The target is a DUF2147 domain-containing protein from Hymenobacter.

Target sequence: MKYLLLPLLLCLQALVPASAQTPLPLGIWADDTGDTHIELYRCGEQLCGRLVWLRTPADANGKPLLDEHHPDPAKRSQPLQNLTVLQNLRYNPQNDRWEDGSLYDPENGRTYSCYVAAAGKDKLEVKGYIGFSLIGRSHYWSRVK

Starting minibinder sequence: SRKEFLLKKLKEVLKIGEKSKNPKVKELVEIIKNFLLFVIKNLDSKSEGVKETIEKMIKKIQKFAKEHQKDTEQLNELIFDIFAEVMDSQ

Co-folded model of the target and the binder:
Amino acid sequence: MKYLLLPLLLCLQALVPASAQTPLPLGIWADDTGDTHIELYRCGEQLCGRLVWLRTPADANGKPLLDEHHPDPAKRSQPLQNLTVLQNLRYNPQNDRWEDGSLYDPENGRTYSCYVAAAGKDKLEVKGYIGFSLIGRSHYWSRVK
Amino acid sequence: SRKEFLLKKLKEVLKIGEKSKNPKVKELVEIIKNFLLFVIKNLDSKSEGVKETIEKMIKKIQKFAKEHQKDTEQLNELIFDIFAEVMDSQ
């Protein structure tokens, strides 16, 4: 009498959740007013952004626009062209967004906390906030390139 | 001016509170009102005690808005505009 032992193959399926990481939103994005384009680029492990285009690149006297509202008087003569406006964004897979960044608004010289998230095809939500992210204002950017 | 901006926001927040039937909206409006009145009374103060009081009131508003966000979310952008104006006066 032969006992046939079938080996019980326990398929240990590693419970590795499928990556939910959204691709870095690199490239050139138009803000919701259409007055600026912002280039998003990798800066180390982070996402950064700089002003690369202004609909109105010069003031009424034909001079380049400057960061004239900057809180540091020594920086008020720097041009808006190529100004860094987004910094320190790190991807959080739990929320599927780039979080805990800084958003600088040269129109008033204010810096906000911010996050960036995909908002559909070729759209981003960029939310500036104070304290908790619910106390903020969302802006929706569209891909240019 | 800053005072005119804050008085305008005070009128806006009070109107929202008067028109709302939601008790949480009315309660948050009262907290924001007291904050705006304190800030308006203490415009241009550089006192550390005033600064600490403002910070405590900001935290109270944020905590309430987070705890009751489904009731009070209509106020979030108005609160953001107020906070942005107040924090510039550092």
């Amino acid at each position: 009498m032969k006992y046939l032992l079938l080996p019980l193959l326990l398929c240990l399926q590693a419970l590795v959740p499928a990556s939910a990481q959204t691709p870095l939103p690199l490239g050139i994005w138009a803000d919701d007013t259409g007055d600026t384009h912002i280039e998003l680029y990798r800066c180390g492990e982070q996402l950064c952004g700089r002003l690369v285009w202004l609909r109105t690149p010069a003031d009424a006297n034909g001079k380049p626009l400057l960061d004239e509202h900057h809180p540091d008087p020594a920086k008020r003569s720097q041009p808006l062209q190529n100004l860094t406006v987004l910094q320190n964004l790190r991807y959080n897979p739990q929320n599927d967004r780039w979080e805990d960044g800084s958003l600088y608004d040269p129109e008033n010289g204010r810096t906000y906390s911010c996050y960036v998230a995909a908002a559909g095809k070729d759209k981003l939500e960029v939310k500036g906030y104070i304290g908790f992210s619910l106390i903020g204002r969302s802006h929706y950017w569209s891909r240019v390139k | 001016s800053r005072k005119e901006f804050l008085l305008k926001k005070l009128k806006e927040v009070l109107k929202i509170g008067e028109k709302s039937k939601n008790p949480k909206v009315k309660e948050l409006v009262e907290i924001i009102k007291n904050f705006l009145l304190f800030v308006i009374k203490n415009l241009d103060s550089k006192s550390e005690g005033v600064k600490e009081t403002i910070e405590k009131m900001i935290k109270k508003i944020q905590k309430f808005a987070k705890e009751h966000q489904k009731d009070t979310e209509q106020l979030n952008e108005l609160i953001f505009d107020i906070f942005a104006e107040v924090m510039d006066s550092q």

All structures and binding effects described here are computed predictions, not measurements.

## Candidate 1

Q62I is inferior by the score to the starting design. Gln62, on the binder's third helix, hydrogen-bonds to the backbone of target Ile130 and packs against target Phe132. Isoleucine keeps the packing but has no polar group for the bond, a likely reason for the decline. Binder Lys66 also loses contact with target Leu134.

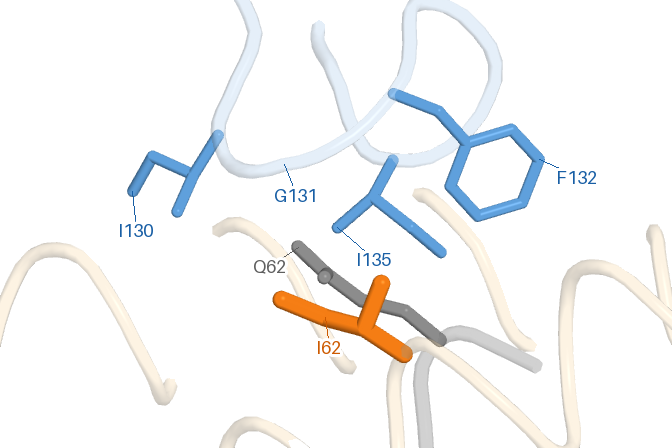
Q62I near target Ile130, Phe132 and Ile135, with the old side chain gray, the new one orange and target residues blue. Here and below, any dashes link polar atoms that lie close in one sampled model; the text goes by what most predictions agree on, which may be fewer bonds.

## Candidate 2

With E77Q, predicted affinity decreases. Binder Glu77, on the same helix, forms a salt bridge with Arg137 on a target strand. Glutamine still packs there and makes a hydrogen bond, but it is neutral, which suggests that the negative charge matters.

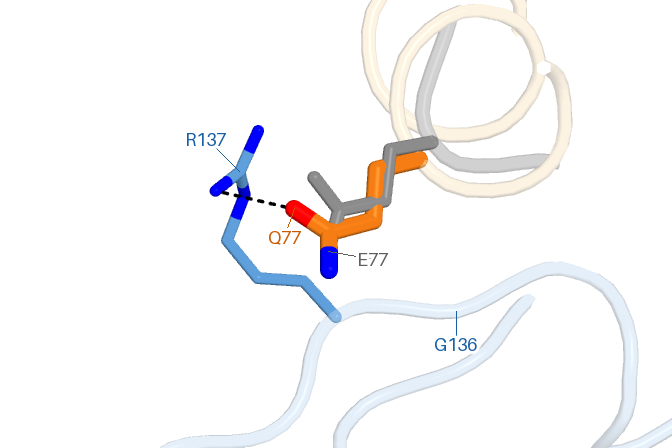
E77Q beside target Gly136 and Arg137.

## Candidate 3

E73K is predicted to be tolerated, with no real change. Neither glutamate nor lysine at this third-helix position touches the target steadily, so the charge reversal has no evident partner to affect. The starting design remains the running best.

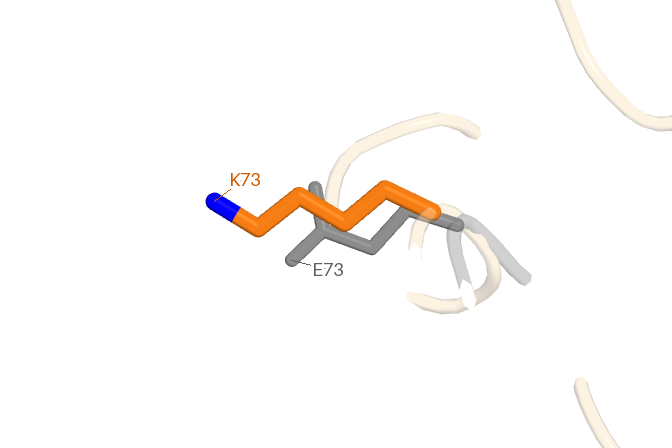
E73K, with no target residue close enough to draw.

## Candidate 4

F80N makes the modelled interface deteriorate sharply. Binder Phe80 lies against target Tyr112 and a stretch of strand and loop comprising Gly128, Tyr129, Ile130, Ile135, Gly136 and Arg137. With asparagine, the binder cannot be placed reliably. A small polar side chain probably cannot replace the broad, nonpolar face of the ring.

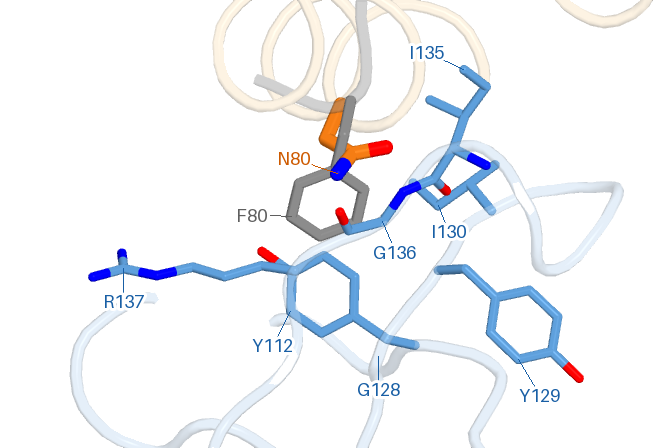
F80N among target Tyr112, Ile130, Ile135 and Arg137.

## Candidate 5

Predicted affinity is lower for E85Y+M87L. Binder Glu85 forms a salt bridge with Arg110 on a target strand, which tyrosine only grazes. Binder Met87 packs against target Ile130, which the shorter leucine hardly reaches. Either loss could be responsible.

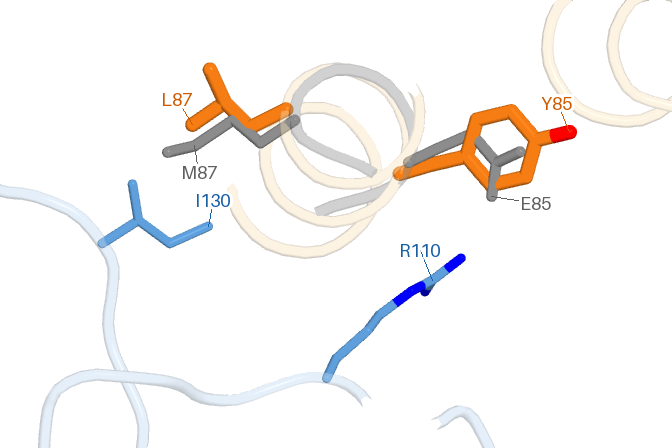
E85Y+M87L with target Arg110 and Ile130.

## Candidate 6

K63A+F80Q is far inferior by the score, and no dependable binding arrangement emerges. Binder Lys63 only brushes target Phe132 to begin with. Since a polar replacement for binder Phe80 was enough to unsettle candidate 4, the missing ring is the likelier cause.

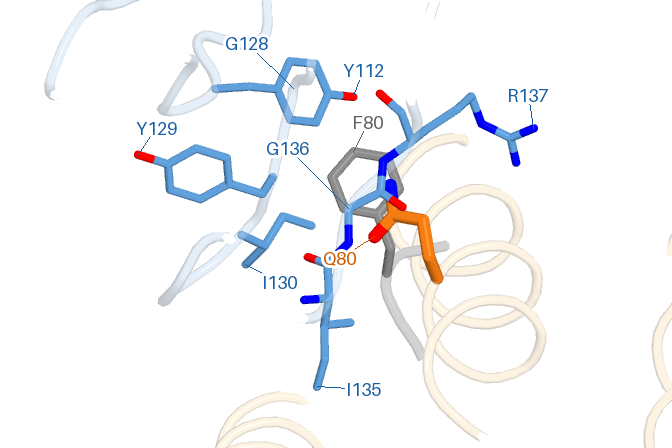
F80Q amid target Tyr112, Ile130, Ile135 and Arg137.

## Candidate 7

With N76G+A84D, the modelled interface improves, and this candidate becomes the running best. Binder Ala84 simply rests against target Arg110. Aspartate forms a salt bridge with that arginine and both hydrogen-bonds to and packs against target Tyr112, so a carboxylate appears to suit this site.

Glycine at binder position 76 gives up asparagine's hydrogen bond to the backbone of target Leu134, along with its packing on Leu134 and Ile135, leaving only faint contact with the loop. Nearby, binder Gln62 shifts from target Phe132 to Ile135, and binder Glu73 gains contact with target Leu134 as binder Lys66 loses it. Binder Phe80 lets go of target Gly128. The new polar contacts are a plausible source of the gain, but neither edit is tested alone.

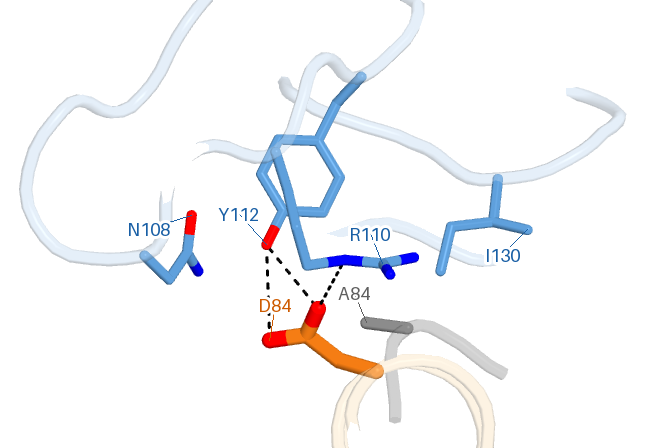
A84D with target Asn108, Arg110, Tyr112 and Ile130.

## Candidate 8

T72V is predicted to be advantageous and is carried forward into the running best. Thr72, on the binder's third helix, has no steady target contact. Valine swaps its hydroxyl for a methyl group and lightly touches target Leu134, while binder Gln69 begins to pack against target Phe132. The binder may sit better against this hydrophobic loop, though such modest changes do not fully explain the gain.

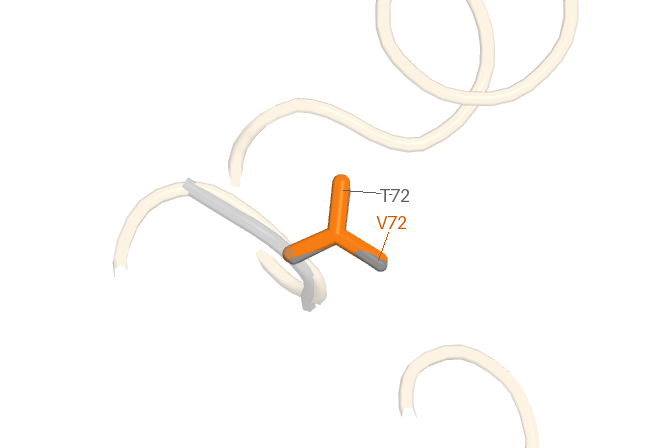
T72V, with no target residue near enough to be shown.

## Candidate 9

E73K, now on the updated running best, leaves predicted affinity essentially unchanged. Lysine packs against target Leu134, which glutamate only skims, and binder Met87 picks up target Arg110. These additions bring no clear benefit, and the edit is not kept.

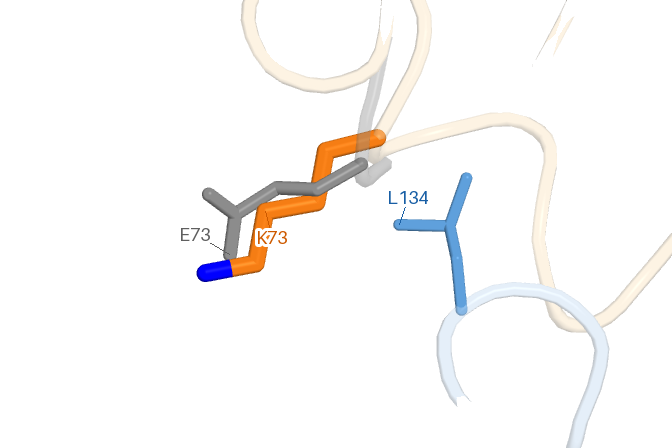
E73K next to target Leu134.

## Candidate 10

E77W is predicted to be damaging. Tryptophan packs against target Arg137 but cannot reproduce the salt bridge made by binder Glu77. Binder Gln69 gains contact with target Leu134 and binder Asp88 pairs with target Arg110, apparently without compensating. As with glutamine, the lost charge is the probable cost.

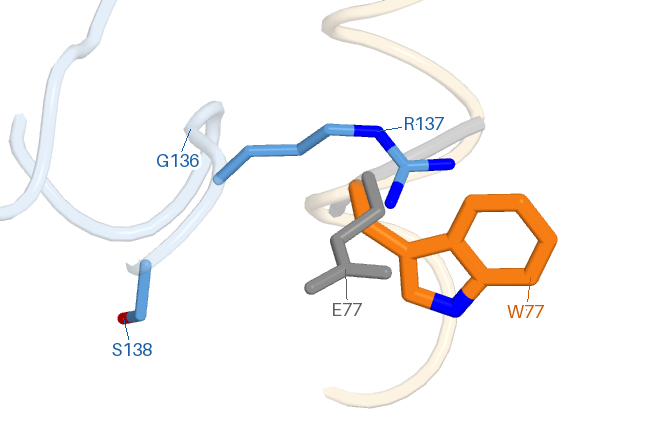
E77W beside target Gly136, Arg137 and Ser138.

## Candidate 11

For Q62W+F80K, predicted affinity is much lower, and the binder's placement becomes uncertain. Tryptophan adds bulk where binder Gln62 meets target Ile135. Lysine replaces the binder's Phe80 ring with a positive charge near the target's hydrophobic Ile130 and Ile135 and its positive Arg137. That mismatch could be sufficient, although the two effects are not separated.

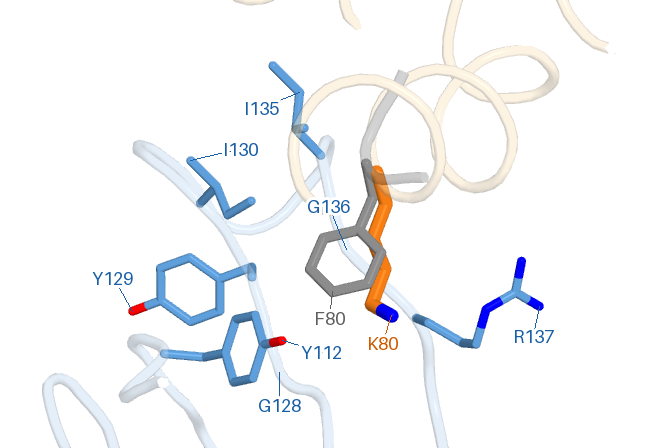
F80K laid onto the earlier design's pose, among target Tyr112, Ile130, Ile135 and Arg137.

## Candidate 12

The modelled interface deteriorates greatly with Q62V+F80M. Binder Val62 keeps the contact with target Ile135 and adds Phe132, while binder Met80 retains the ring's partners except target Tyr129. Binder Glu77 loses both its packing and its salt bridge with target Arg137, which pairs with binder Asp84 instead. Flexible methionine may support this region less well than a flat ring, so hydrophobicity alone may not suffice. A contribution from valine cannot be excluded.

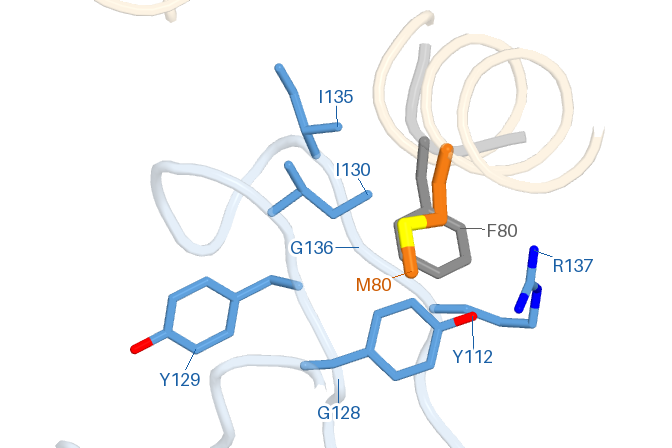
F80M with target Tyr112, Tyr129, Ile130, Ile135 and Arg137.

## Candidate 13

G76V+F80Q is predicted to be severely damaging and yields no trustworthy pose. Valine adds a branched side chain where binder Gly76 grazes target Leu134, Ile135 and Gly136. Because glutamine again displaces binder Phe80, the result says little about position 76 itself.

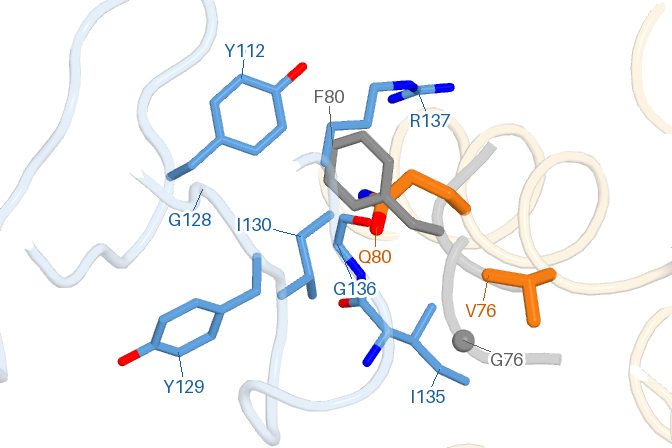
G76V+F80Q near target Tyr112, Ile130, Ile135 and Gly136.

## Candidate 14

I79L is about level with the running best by the score and is not retained. Isoleucine and leucine at this binder position both pack against target Ile135, which seems to accept either branching pattern in a nonpolar partner.

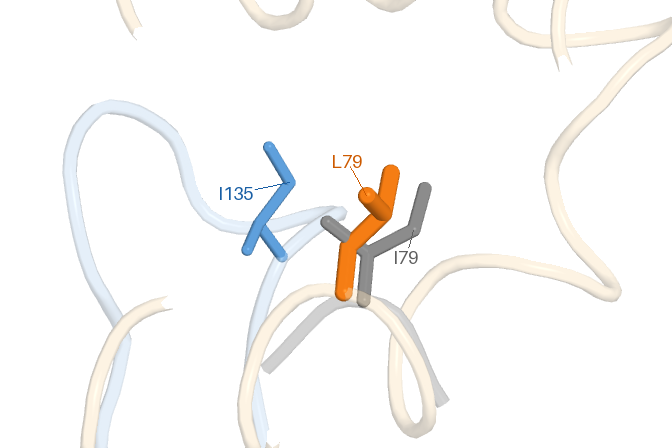
I79L against target Ile135.

## Candidate 15

Predicted affinity decreases with A65M+E77W. Binder Ala65 packs against target Phe132, whereas methionine reaches Leu134 and Ile135 instead. Binder Gln69 moves from target Phe132 to Leu134, and binder Gln62 takes up Phe132. Binder Trp77 packs on target Arg137 and makes a backbone-to-backbone hydrogen bond with target Gly136, but the salt bridge is gone. E77W is unfavorable alone, so methionine need not be at fault.

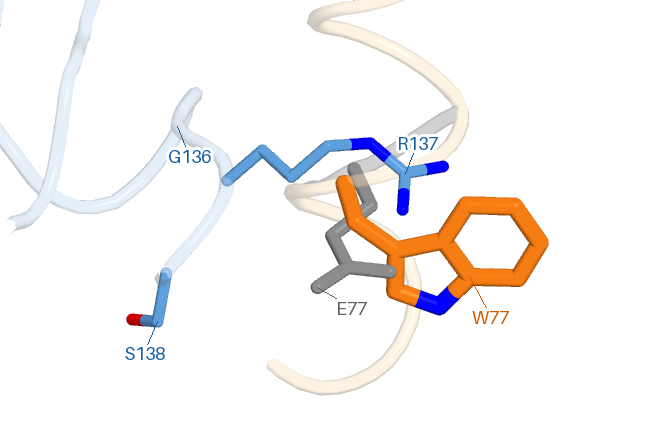
E77W alongside target Gly136, Arg137 and Ser138.

## Candidate 16

D84M is inferior by the score. Methionine packs against target Arg110, Tyr112 and Ile130, but forfeits the salt bridge and hydrogen bond of binder Asp84. Even with binder Asp88 now pairing with target Arg110, broader nonpolar contact appears to be worth less here than a well-placed carboxylate.

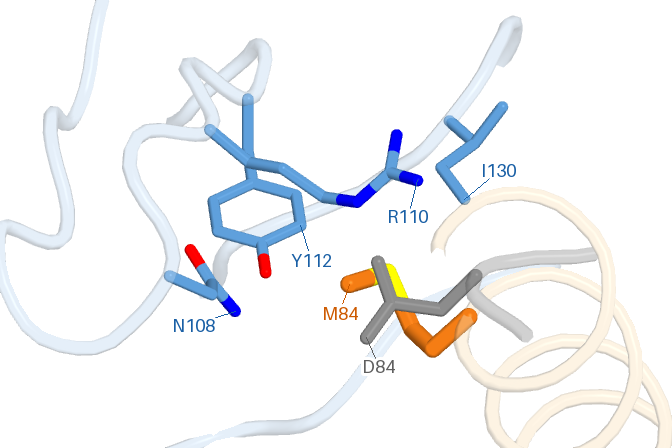
D84M among target Asn108, Arg110, Tyr112 and Ile130.

## Candidate 17

Q62I is predicted to be tolerated this time, without a clear gain, and is not adopted. Isoleucine keeps the contact with target Ile135 and adds Gly131 and Phe132, while binder Asp84 gains a backbone hydrogen bond with target Arg110. In the running best, binder Gln62 no longer hydrogen-bonds to target Ile130, which may explain why the same edit costs less than in candidate 1.

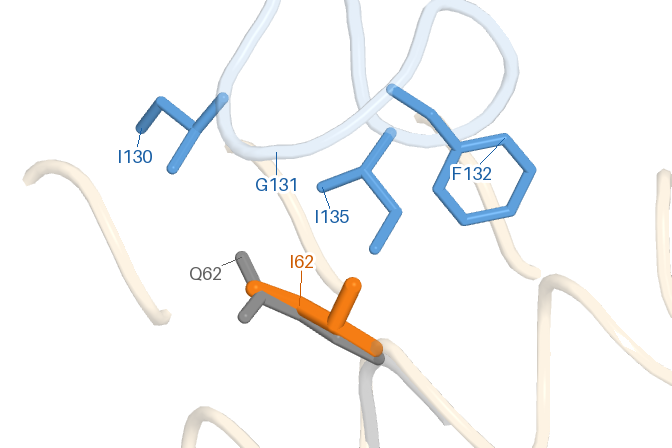
Q62I beside target Ile130, Gly131, Phe132 and Ile135.

## What the target wants

The overall best is candidate 8, which carries T72V+N76G+A84D. It is far superior to the starting design by the score, and its interface is predicted with confidence.

Final sequence: SRKEFLLKKLKEVLKIGEKSKNPKVKELVEIIKNFLLFVIKNLDSKSEGVKETIEKMIKKIQKFAKEHQKDVEQLGELIFDIFDEVMDSQ

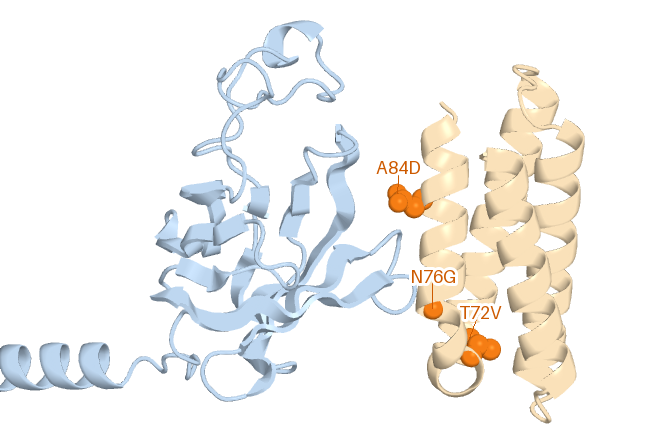
The final complex, with the target pale blue, the binder pale orange and side chains that differ from the start as orange spheres.

The predictions favor a helix with a hydrophobic center flanked by acids. Keep the aromatic ring of binder Phe80 against target Tyr112, Ile130, Ile135 and their neighbors. Around it, binder Ile79, Phe83 and Met87 supply nonpolar cover for the two target isoleucines, with leucine acceptable at 79. Binder Glu77 and Asp81 pair with target Arg137, and binder Asp84 engages target Arg110 and Tyr112.

Along the target loop, binder Ala65, Lys66 and Gln69 meet Phe132. Valine is favored over threonine at binder position 72, while Gly76 is supported only in combination with Asp84. Position 73 accepts either charge, and position 62 tolerates isoleucine when glutamine has no hydrogen bond to lose.

Avoid replacing the ring at binder position 80, especially with a polar or charged side chain, and avoid neutralizing 77 or 84. Extra packing at those two acidic sites, whether there or gained nearby, is not predicted to repay a lost salt bridge.